# Mutating a minibinder against a Brachionus 3D domain-containing protein

The target is a 3D domain-containing protein from Brachionus, possibly a single domain of it.

Target sequence: MNKLNLVLFFIISYLTSNDGLPRRKALVPENQYIGNKYLSDTDLDSLIHKYLEKKAKTKLIPFEATFYSKEEVKGHMPSSGVRGSTLKDALVGNGLLQVAVDPKVIPMFTRFNVKLWDGGESVKAIALDVGGSVNGKIIDIFVDKNSEAILLGRKKVMVELENK

Starting binder: SNSIEFLMRAKIAYKIMGMIFKLLDELEEIAKGVLKMNGVPDEEADKFVDELFDELKKEVKDMVKEFLKKQQ

Here is the predicted structure of the unmutated complex.
Amino acid sequence: MNKLNLVLFFIISYLTSNDGLPRRKALVPENQYIGNKYLSDTDLDSLIHKYLEKKAKTKLIPFEATFYSKEEVKGHMPSSGVRGSTLKDALVGNGLLQVAVDPKVIPMFTRFNVKLWDGGESVKAIALDVGGSVNGKIIDIFVDKNSEAILLGRKKVMVELENK
Amino acid sequence: SNSIEFLMRAKIAYKIMGMIFKLLDELEEIAKGVLKMNGVPDEEADKFVDELFDELKKEVKDMVKEFLKKQQ
């Protein structure tokens, strides 16, 4: 809660005064003061530009996703021999989402992020499986039940790989 | 049907979390800029703000995960 209060303090200070800033005694040596420095239009444009540059560093690649269920595989292990989490477990933070991939596109055992929903936060995933229909920018996501696979259907998702 | 309801609630929670994190990213850059313009050295400003916002993001993630665990 102290961290939230600090963020709110920055927001309120920015929006409500010519200083727009925390007092320098709280953040800088006493012999400096804030009252002589204001955010100009150029300074604001600079901050917005830095934000847009940071946002552009994220590499999101469109993939098509299908879903296969634990019920469908009937206990068979994924091709890697390592069992990952279902979507339900991954969504609550219990392990990495098991995904079938084209190994030429996403190497086996690669950890990556999947944004299932437009504007939503990503789920942590790992390439553990392959499939005959999983070629190119297509992935197959492991779920618990056939009903989940039917609900989710075939959909566009975003895959996030780290820039090297 | 409980499985279906879970996924519907998870969709909403992850979309809300995504919106919150976009807002926090904007505020993070503003906070760093504000500190640097007021004479805080770049490395100190970056470290302070990174740590603050990383902790806030972790708290949001933990709240979402706890909420979803209760929906199982």

All structures and mutation effects here come from computational prediction, not from measurement.

## Trial 1: E59D/L68A

In the binder's second helix, Glu59 grazes target Met1, and Leu68 grazes target Leu91 and Val92. With both shortened, the variant scores far below the starting design and has no reliable pose. Such faint contacts do not explain so large a drop. The starting binder remains the working design.

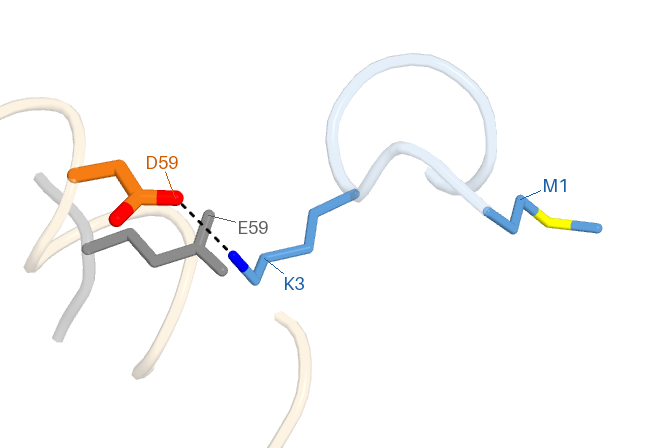
E59D near target Met1 and Lys3, with the old side chain gray, the new one orange and target residues blue. Each close-up shows one of several predicted models, with close polar atoms joined by dashes; only those that persist from model to model count as bonds in the text.

## Trial 2: E59K/K65H

This pair reverses the charge at binder position 59 and replaces Lys65, which rests against target Val92 and Gly93. Predicted binding is stronger, and the variant becomes the working design. Lys59 finds no consistent partner, while His65 keeps the old contacts. A compact, mostly neutral ring may suit that uncharged patch, though either mutation could be responsible.

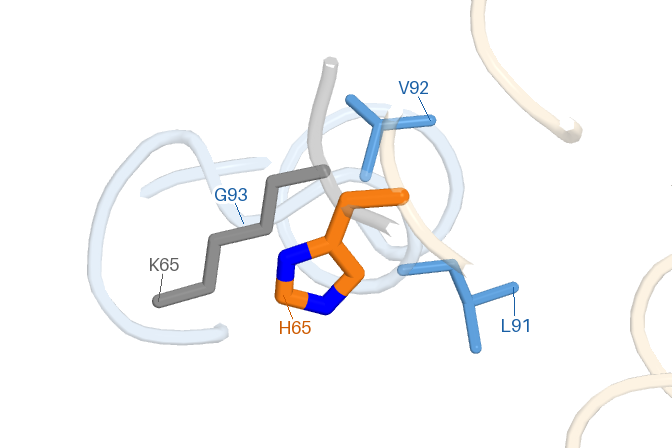
K65H beside target Leu91, Val92 and Gly93.

## Trial 3: M17R/H65K

Met17, in the binder's first helix, lies against target Glu121, and His65 against target Val92 and Gly93. The modelled interaction gets much weaker. No dependable pose emerges, so the cost of the two added positive charges cannot be separated.

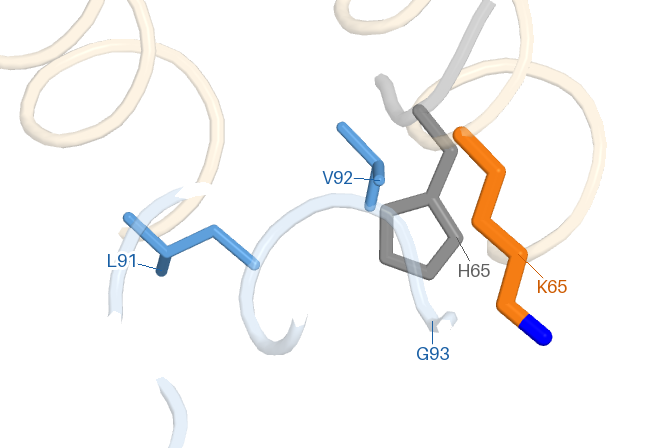
H65K beside target Leu91, Val92 and Gly93.

## Trial 4: A10L/K69L

Binder Ala10 lightly touches target Leu91 and Trp117, and binder Lys69 leans on target Val92. The double leucine variant scores far below the working design, and its placement is uncertain. Leucine may be too bulky at position 10, or position 69 may need a long polar side chain.

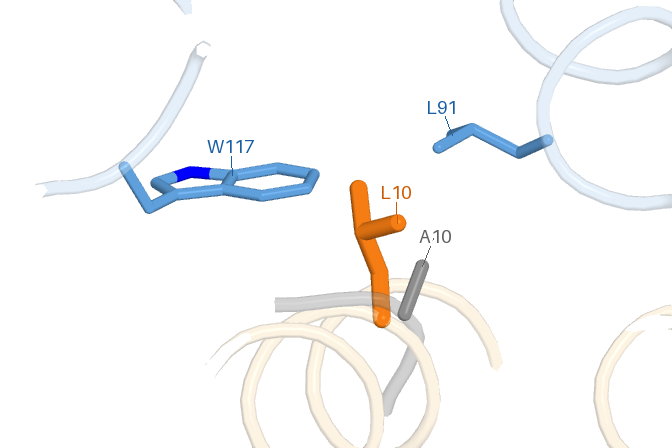
A10L near target Leu91 and Trp117, with the variant overlaid on the earlier design's pose.

## Trial 5: K11I/N38W

In the binder's first helix, Lys11 packs against target Trp117, and Asn38 brushes target Lys37. Predicted binding is weaker. Ile11 still meets Trp117 and Trp38 reaches target Phe10, but binder Leu7 loses target Leu152. Lysine's flexible chain and charge may suit the aromatic ring better than branched isoleucine does.

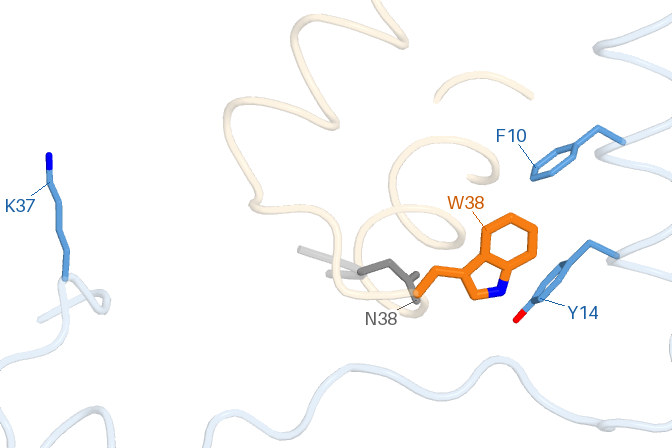
N38W among target Phe10, Tyr14 and Lys37.

## Trial 6: L52Y/K59T

Binder Leu52 sits against target Lys3 and Val7, while binder Lys59 has no regular partner. The variant scores level with the working design and is not kept. Neither new residue holds a contact, and binder Ile30 picks up target Leu47. Both positions seem to contribute little.

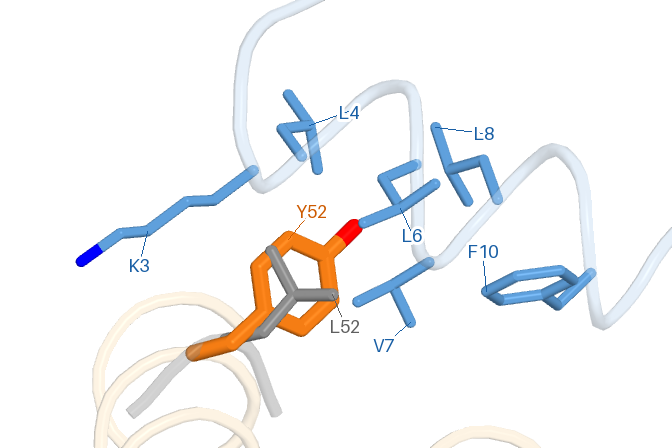
L52Y near target Lys3, Leu4, Leu6, Val7, Leu8 and Phe10.

## Trial 7: M17R/D25E

Binder Met17 contacts target Glu121, and binder Asp25 contacts target Tyr51. The modelled interaction gets much weaker. The pose shifts, with Arg17 staying on Glu121 and hydrogen bonding to the backbone of target Ser122, and Glu25 adding a salt bridge to target Lys55. These bonds may come at the expense of the overall fit. M17R, shared with trial 3, is the likelier cause but is not tested alone.

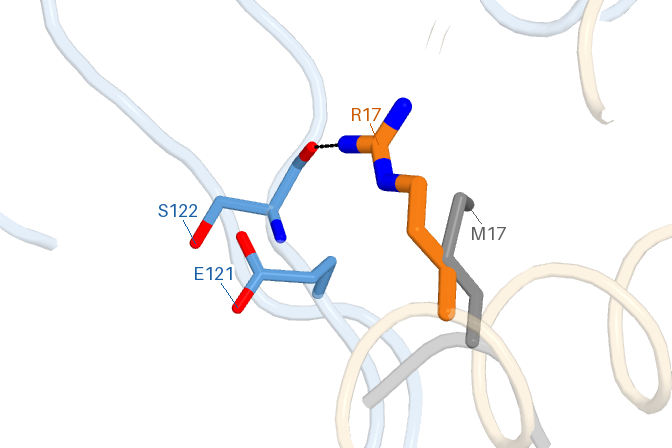
M17R beside target Glu121 and Ser122.

## Trial 8: F6L/H65K

Binder Phe6 covers target Lys88, Leu91 and Val92, and binder His65 meets target Val92 and Gly93. Predicted binding is much weaker. Lys65 keeps its neighbors, but Leu6 holds only Lys88. The binder shifts, its Leu7 trading target Leu151 and Leu152 for Leu87. Leucine probably cannot span the patch as the ring does, although H65K also features in the drop in trial 3.

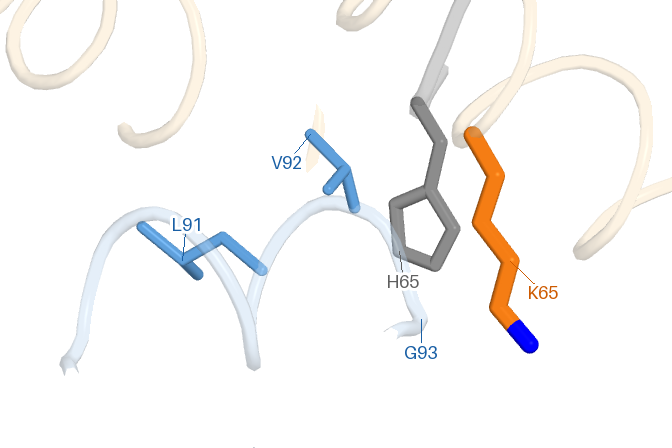
H65K next to target Leu91, Val92 and Gly93.

## Trial 9: E29W/M37L

Binder Glu29 touches target Tyr51 and pairs with Lys54, while binder Met37 touches target Leu39 and Asp43. Predicted binding is essentially unchanged, so the working design stands. Trp29 keeps Tyr51 and Leu37 keeps Leu39. Binder Glu28 takes over the salt bridge to Lys54, which may offset the lost charge.

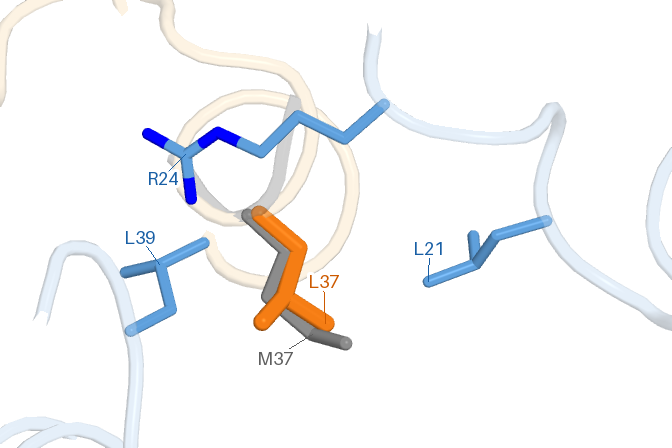
M37L near target Leu21, Arg24 and Leu39, with the old binder overlaid on the new pose.

## Trial 10: E26I/K69R

Binder Glu26 lies against target Tyr51, and binder Lys69 against target Val92. This variant scores above the working design and replaces it. Ile26 offers Tyr51 a nonpolar surface, Arg69 adds a hydrogen bond to the Val92 backbone, and binder Leu7 gains target Leu87. Either mutation could plausibly account for the gain.

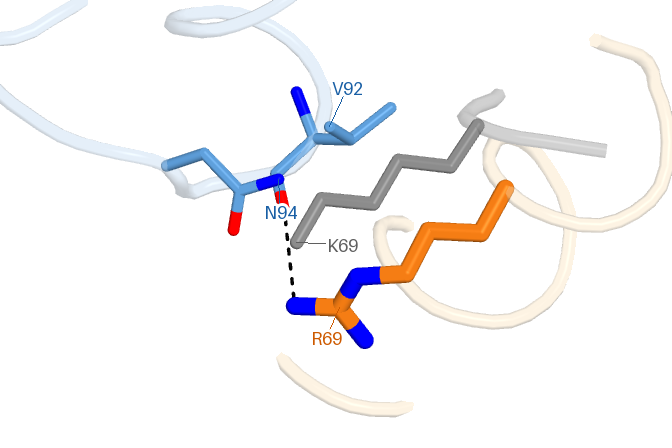
K69R beside target Val92 and Asn94.

## Trial 11: K11I/E44Y

Binder Lys11 rests on target Trp117, whereas Glu44, in the binder's second helix, has no lasting contact. The modelled interaction gets weaker. Tyr44 finds no partner either. Ile11 stays on Trp117, but binder Leu7, Leu27 and Asn38 lose their contacts with target Leu87, Ile11 and Lys37, respectively. Together with trial 5, this points toward K11I as the cause.

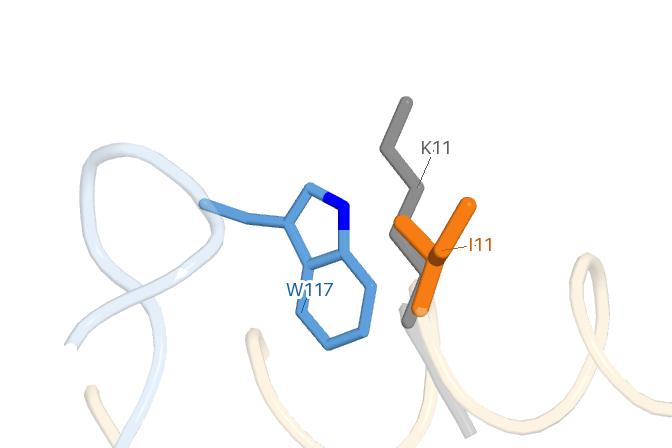
K11I against target Trp117.

## Trial 12: A10V/G39H

Binder Ala10 only skims target Leu91 and Trp117, and Gly39, in the loop between the binder's helices, has no steady partner. The variant scores below the working design. His39 adds no contact. Val10 presses on Leu91 and Trp117, but binder Phe6 loses Leu91, and binder Leu7 loses target Leu87 and Leu151. Extra bulk may wedge the helix away, consistent with trial 4, though losing glycine could also strain the turn.

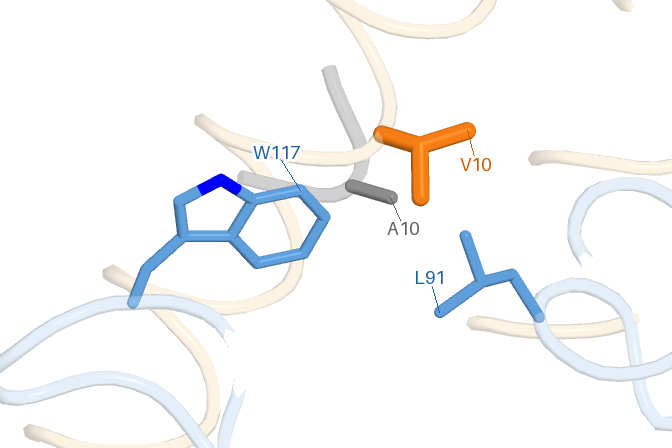
A10V against target Leu91 and Trp117.

## Trial 13: F6Q/K11L

Binder Phe6 spans target Lys88, Leu91 and Val92, and binder Lys11 meets target Trp117. Predicted binding is much weaker. Gln6 trades the ring's packing for a hydrogen bond to Lys88, while Leu11 touches Leu91 and Trp117. Target Leu151 loses binder Ile4 and Leu7 and meets Met8 instead. New contacts apparently cannot replace the original hydrophobic fit.

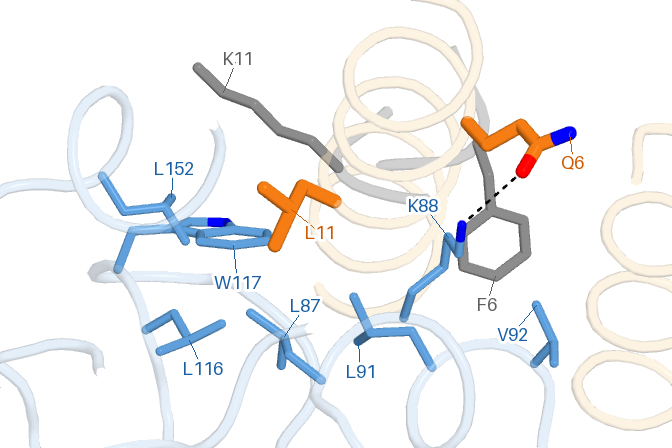
F6Q/K11L among target residues including Lys88, Leu91, Val92 and Trp117.

## Trial 14: L27N/L68M

Binder Leu27 packs against target Ile11, and binder Leu68 is at the edge of target Leu91 and Val92. The modelled interaction gets weaker. Asn27 holds no contact and Met68 only grazes Val92. Binder Lys15 gains a hydrogen bond to the backbone of target Asp118, while binder Leu7 leaves target Leu87. Losing the nonpolar contact at position 27 is a plausible cause.

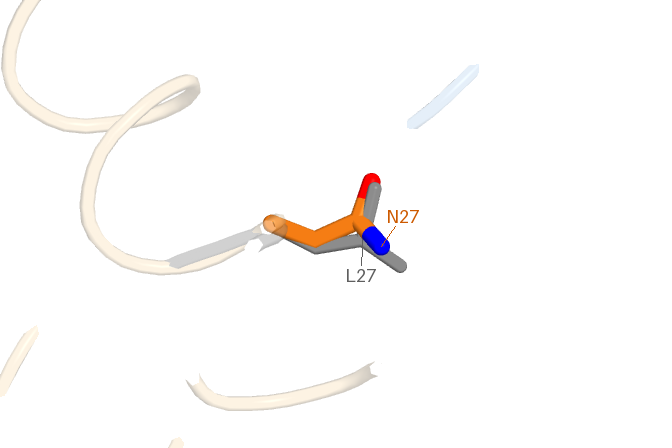
L27N, with the old binder overlaid on the new pose and no target residue close enough to draw.

## Trial 15: F48I/L52V

In the working design's second helix, Phe48 meets target Leu27, and Leu52 meets target Leu15. The variant scores about the same and is set aside. Ile48 now touches target Lys3, and Val52 touches Lys3, Leu4 and Val7. This easy exchange of partners suggests that the target's N-terminal region is only loosely positioned in the models.

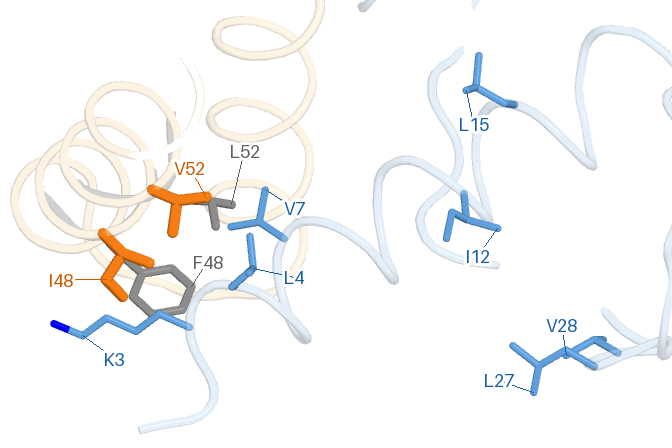
F48I/L52V near target residues including Lys3, Leu4, Val7, Leu15 and Leu27.

## Trial 16: K22I/L56M

Binder Lys22 brushes target Tyr51, Lys55 and Gly119, and binder Leu56 brushes target Leu15. Predicted binding holds steady, and neither mutation is retained. Ile22 grazes only Tyr51. Met56 settles against Leu15 while binder Leu7 loses target Leu151, changes that may cancel.

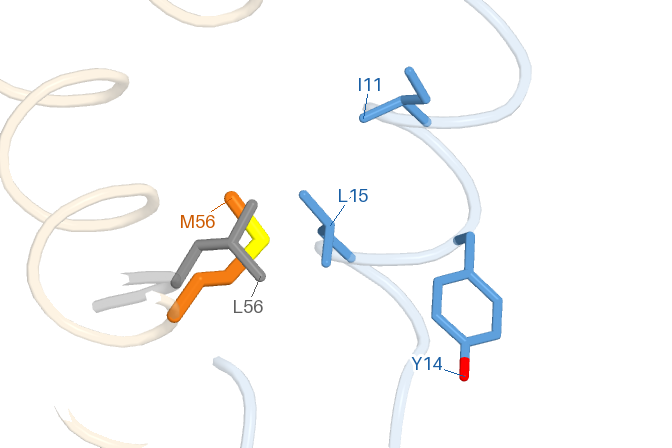
L56M near target Ile11, Tyr14 and Leu15.

## Trial 17: L27M/F48Y

Binder Leu27 contacts target Ile11, and binder Phe48 contacts target Leu27. The modelled interaction changes little, leaving the working design in place. Tyr48 makes only faint contact, while Met27 reaches target Leu8 as well as Ile11. Unlike asparagine, methionine keeps position 27 nonpolar, which may be all it needs.

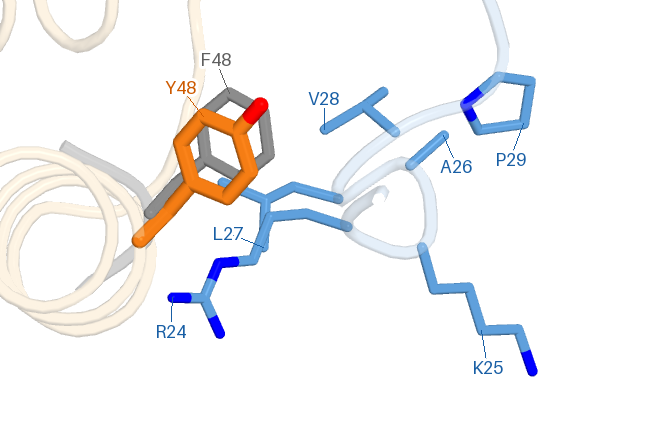
F48Y near the target stretch from Arg24 to Pro29.

## Trial 18: A31I/L56F

Binder Ala31 has no consistent partner, and binder Leu56 just reaches target Leu15. The variant scores on a par with the working design and is not adopted. Ile31 gains target Ile12, Phe56 holds no contact, and binder Leu7 loses target Leu87. Added hydrophobic bulk seems to bring little here.

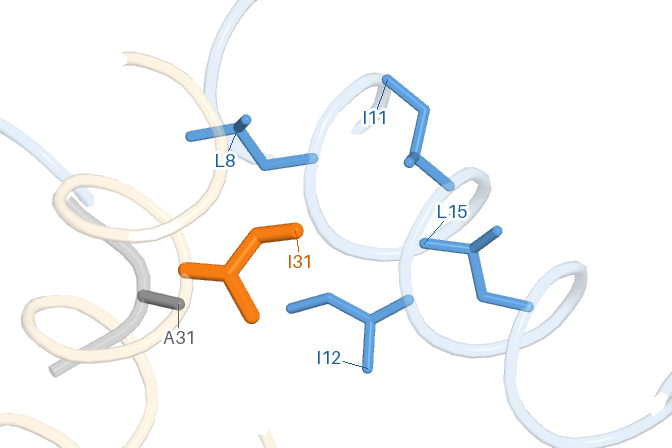
A31I near target Leu8, Ile11, Ile12 and Leu15.

## Trial 19: K22R/Q72D

Binder Lys22 skims target Tyr51, Lys55 and Gly119, and the binder's terminal Gln72 touches target Lys88. Predicted binding is about the same, so the working design stays. Arg22 hydrogen bonds to the Gly119 backbone, and Asp72 forms a salt bridge with Lys88. Repulsion between Arg22 and Lys55, or the loss of binder Leu7's contact with target Leu87, may cancel these gains.

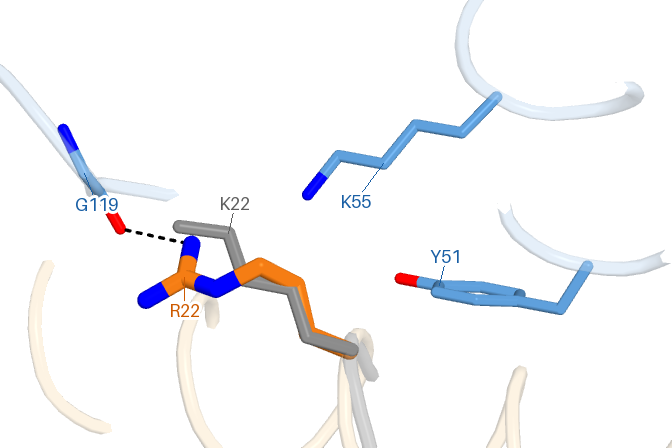
K22R near target Tyr51, Lys55 and Gly119.

## The final design

The best design comes from trial 10 and carries E26I/E59K/K65H/K69R. It scores above the starting binder and has a confidently predicted interface, in which binder Lys59 now touches target Leu21.

Final sequence: SNSIEFLMRAKIAYKIMGMIFKLLDILEEIAKGVLKMNGVPDEEADKFVDELFDELKKKVKDMVHEFLRKQQ

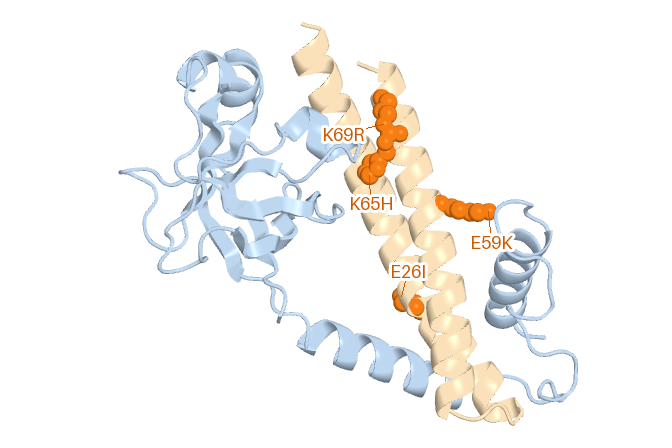
The final complex, with the target pale blue, the binder pale orange and side chains that differ from the start as orange spheres.

## What this target wants from a binder

Every mutation was tested in a pair, so preferences at single positions remain inferences.

The predictions favor a close hydrophobic fit between the start of the binder's first helix and target Leu87, Leu91, Val92, Trp117, Leu151 and Leu152. That means an aromatic Phe6, a nonpolar Leu7, a small Ala10 and a long, flexible Lys11. Further along, binder Met17 on target Glu121 appears preferable to arginine. Binder Tyr14, never mutated, both packs and hydrogen bonds at target Leu91 and Glu121.

On the binder's second helix, the models favor His65 and Arg69 around target Val92. They also favor nonpolar side chains at binder position 26, against target Tyr51, and position 27, against target Ile11. Binder positions 22, 29, 31, 37, 48, 52, 56 and 72 tolerate the changes tried, without a predicted gain.

The predictions argue against removing the ring at position 6, enlarging position 10, putting branched hydrophobic residues at 11, or returning 65 to lysine. They also give no reward for extra hydrogen bonds or salt bridges when the central packing is disturbed.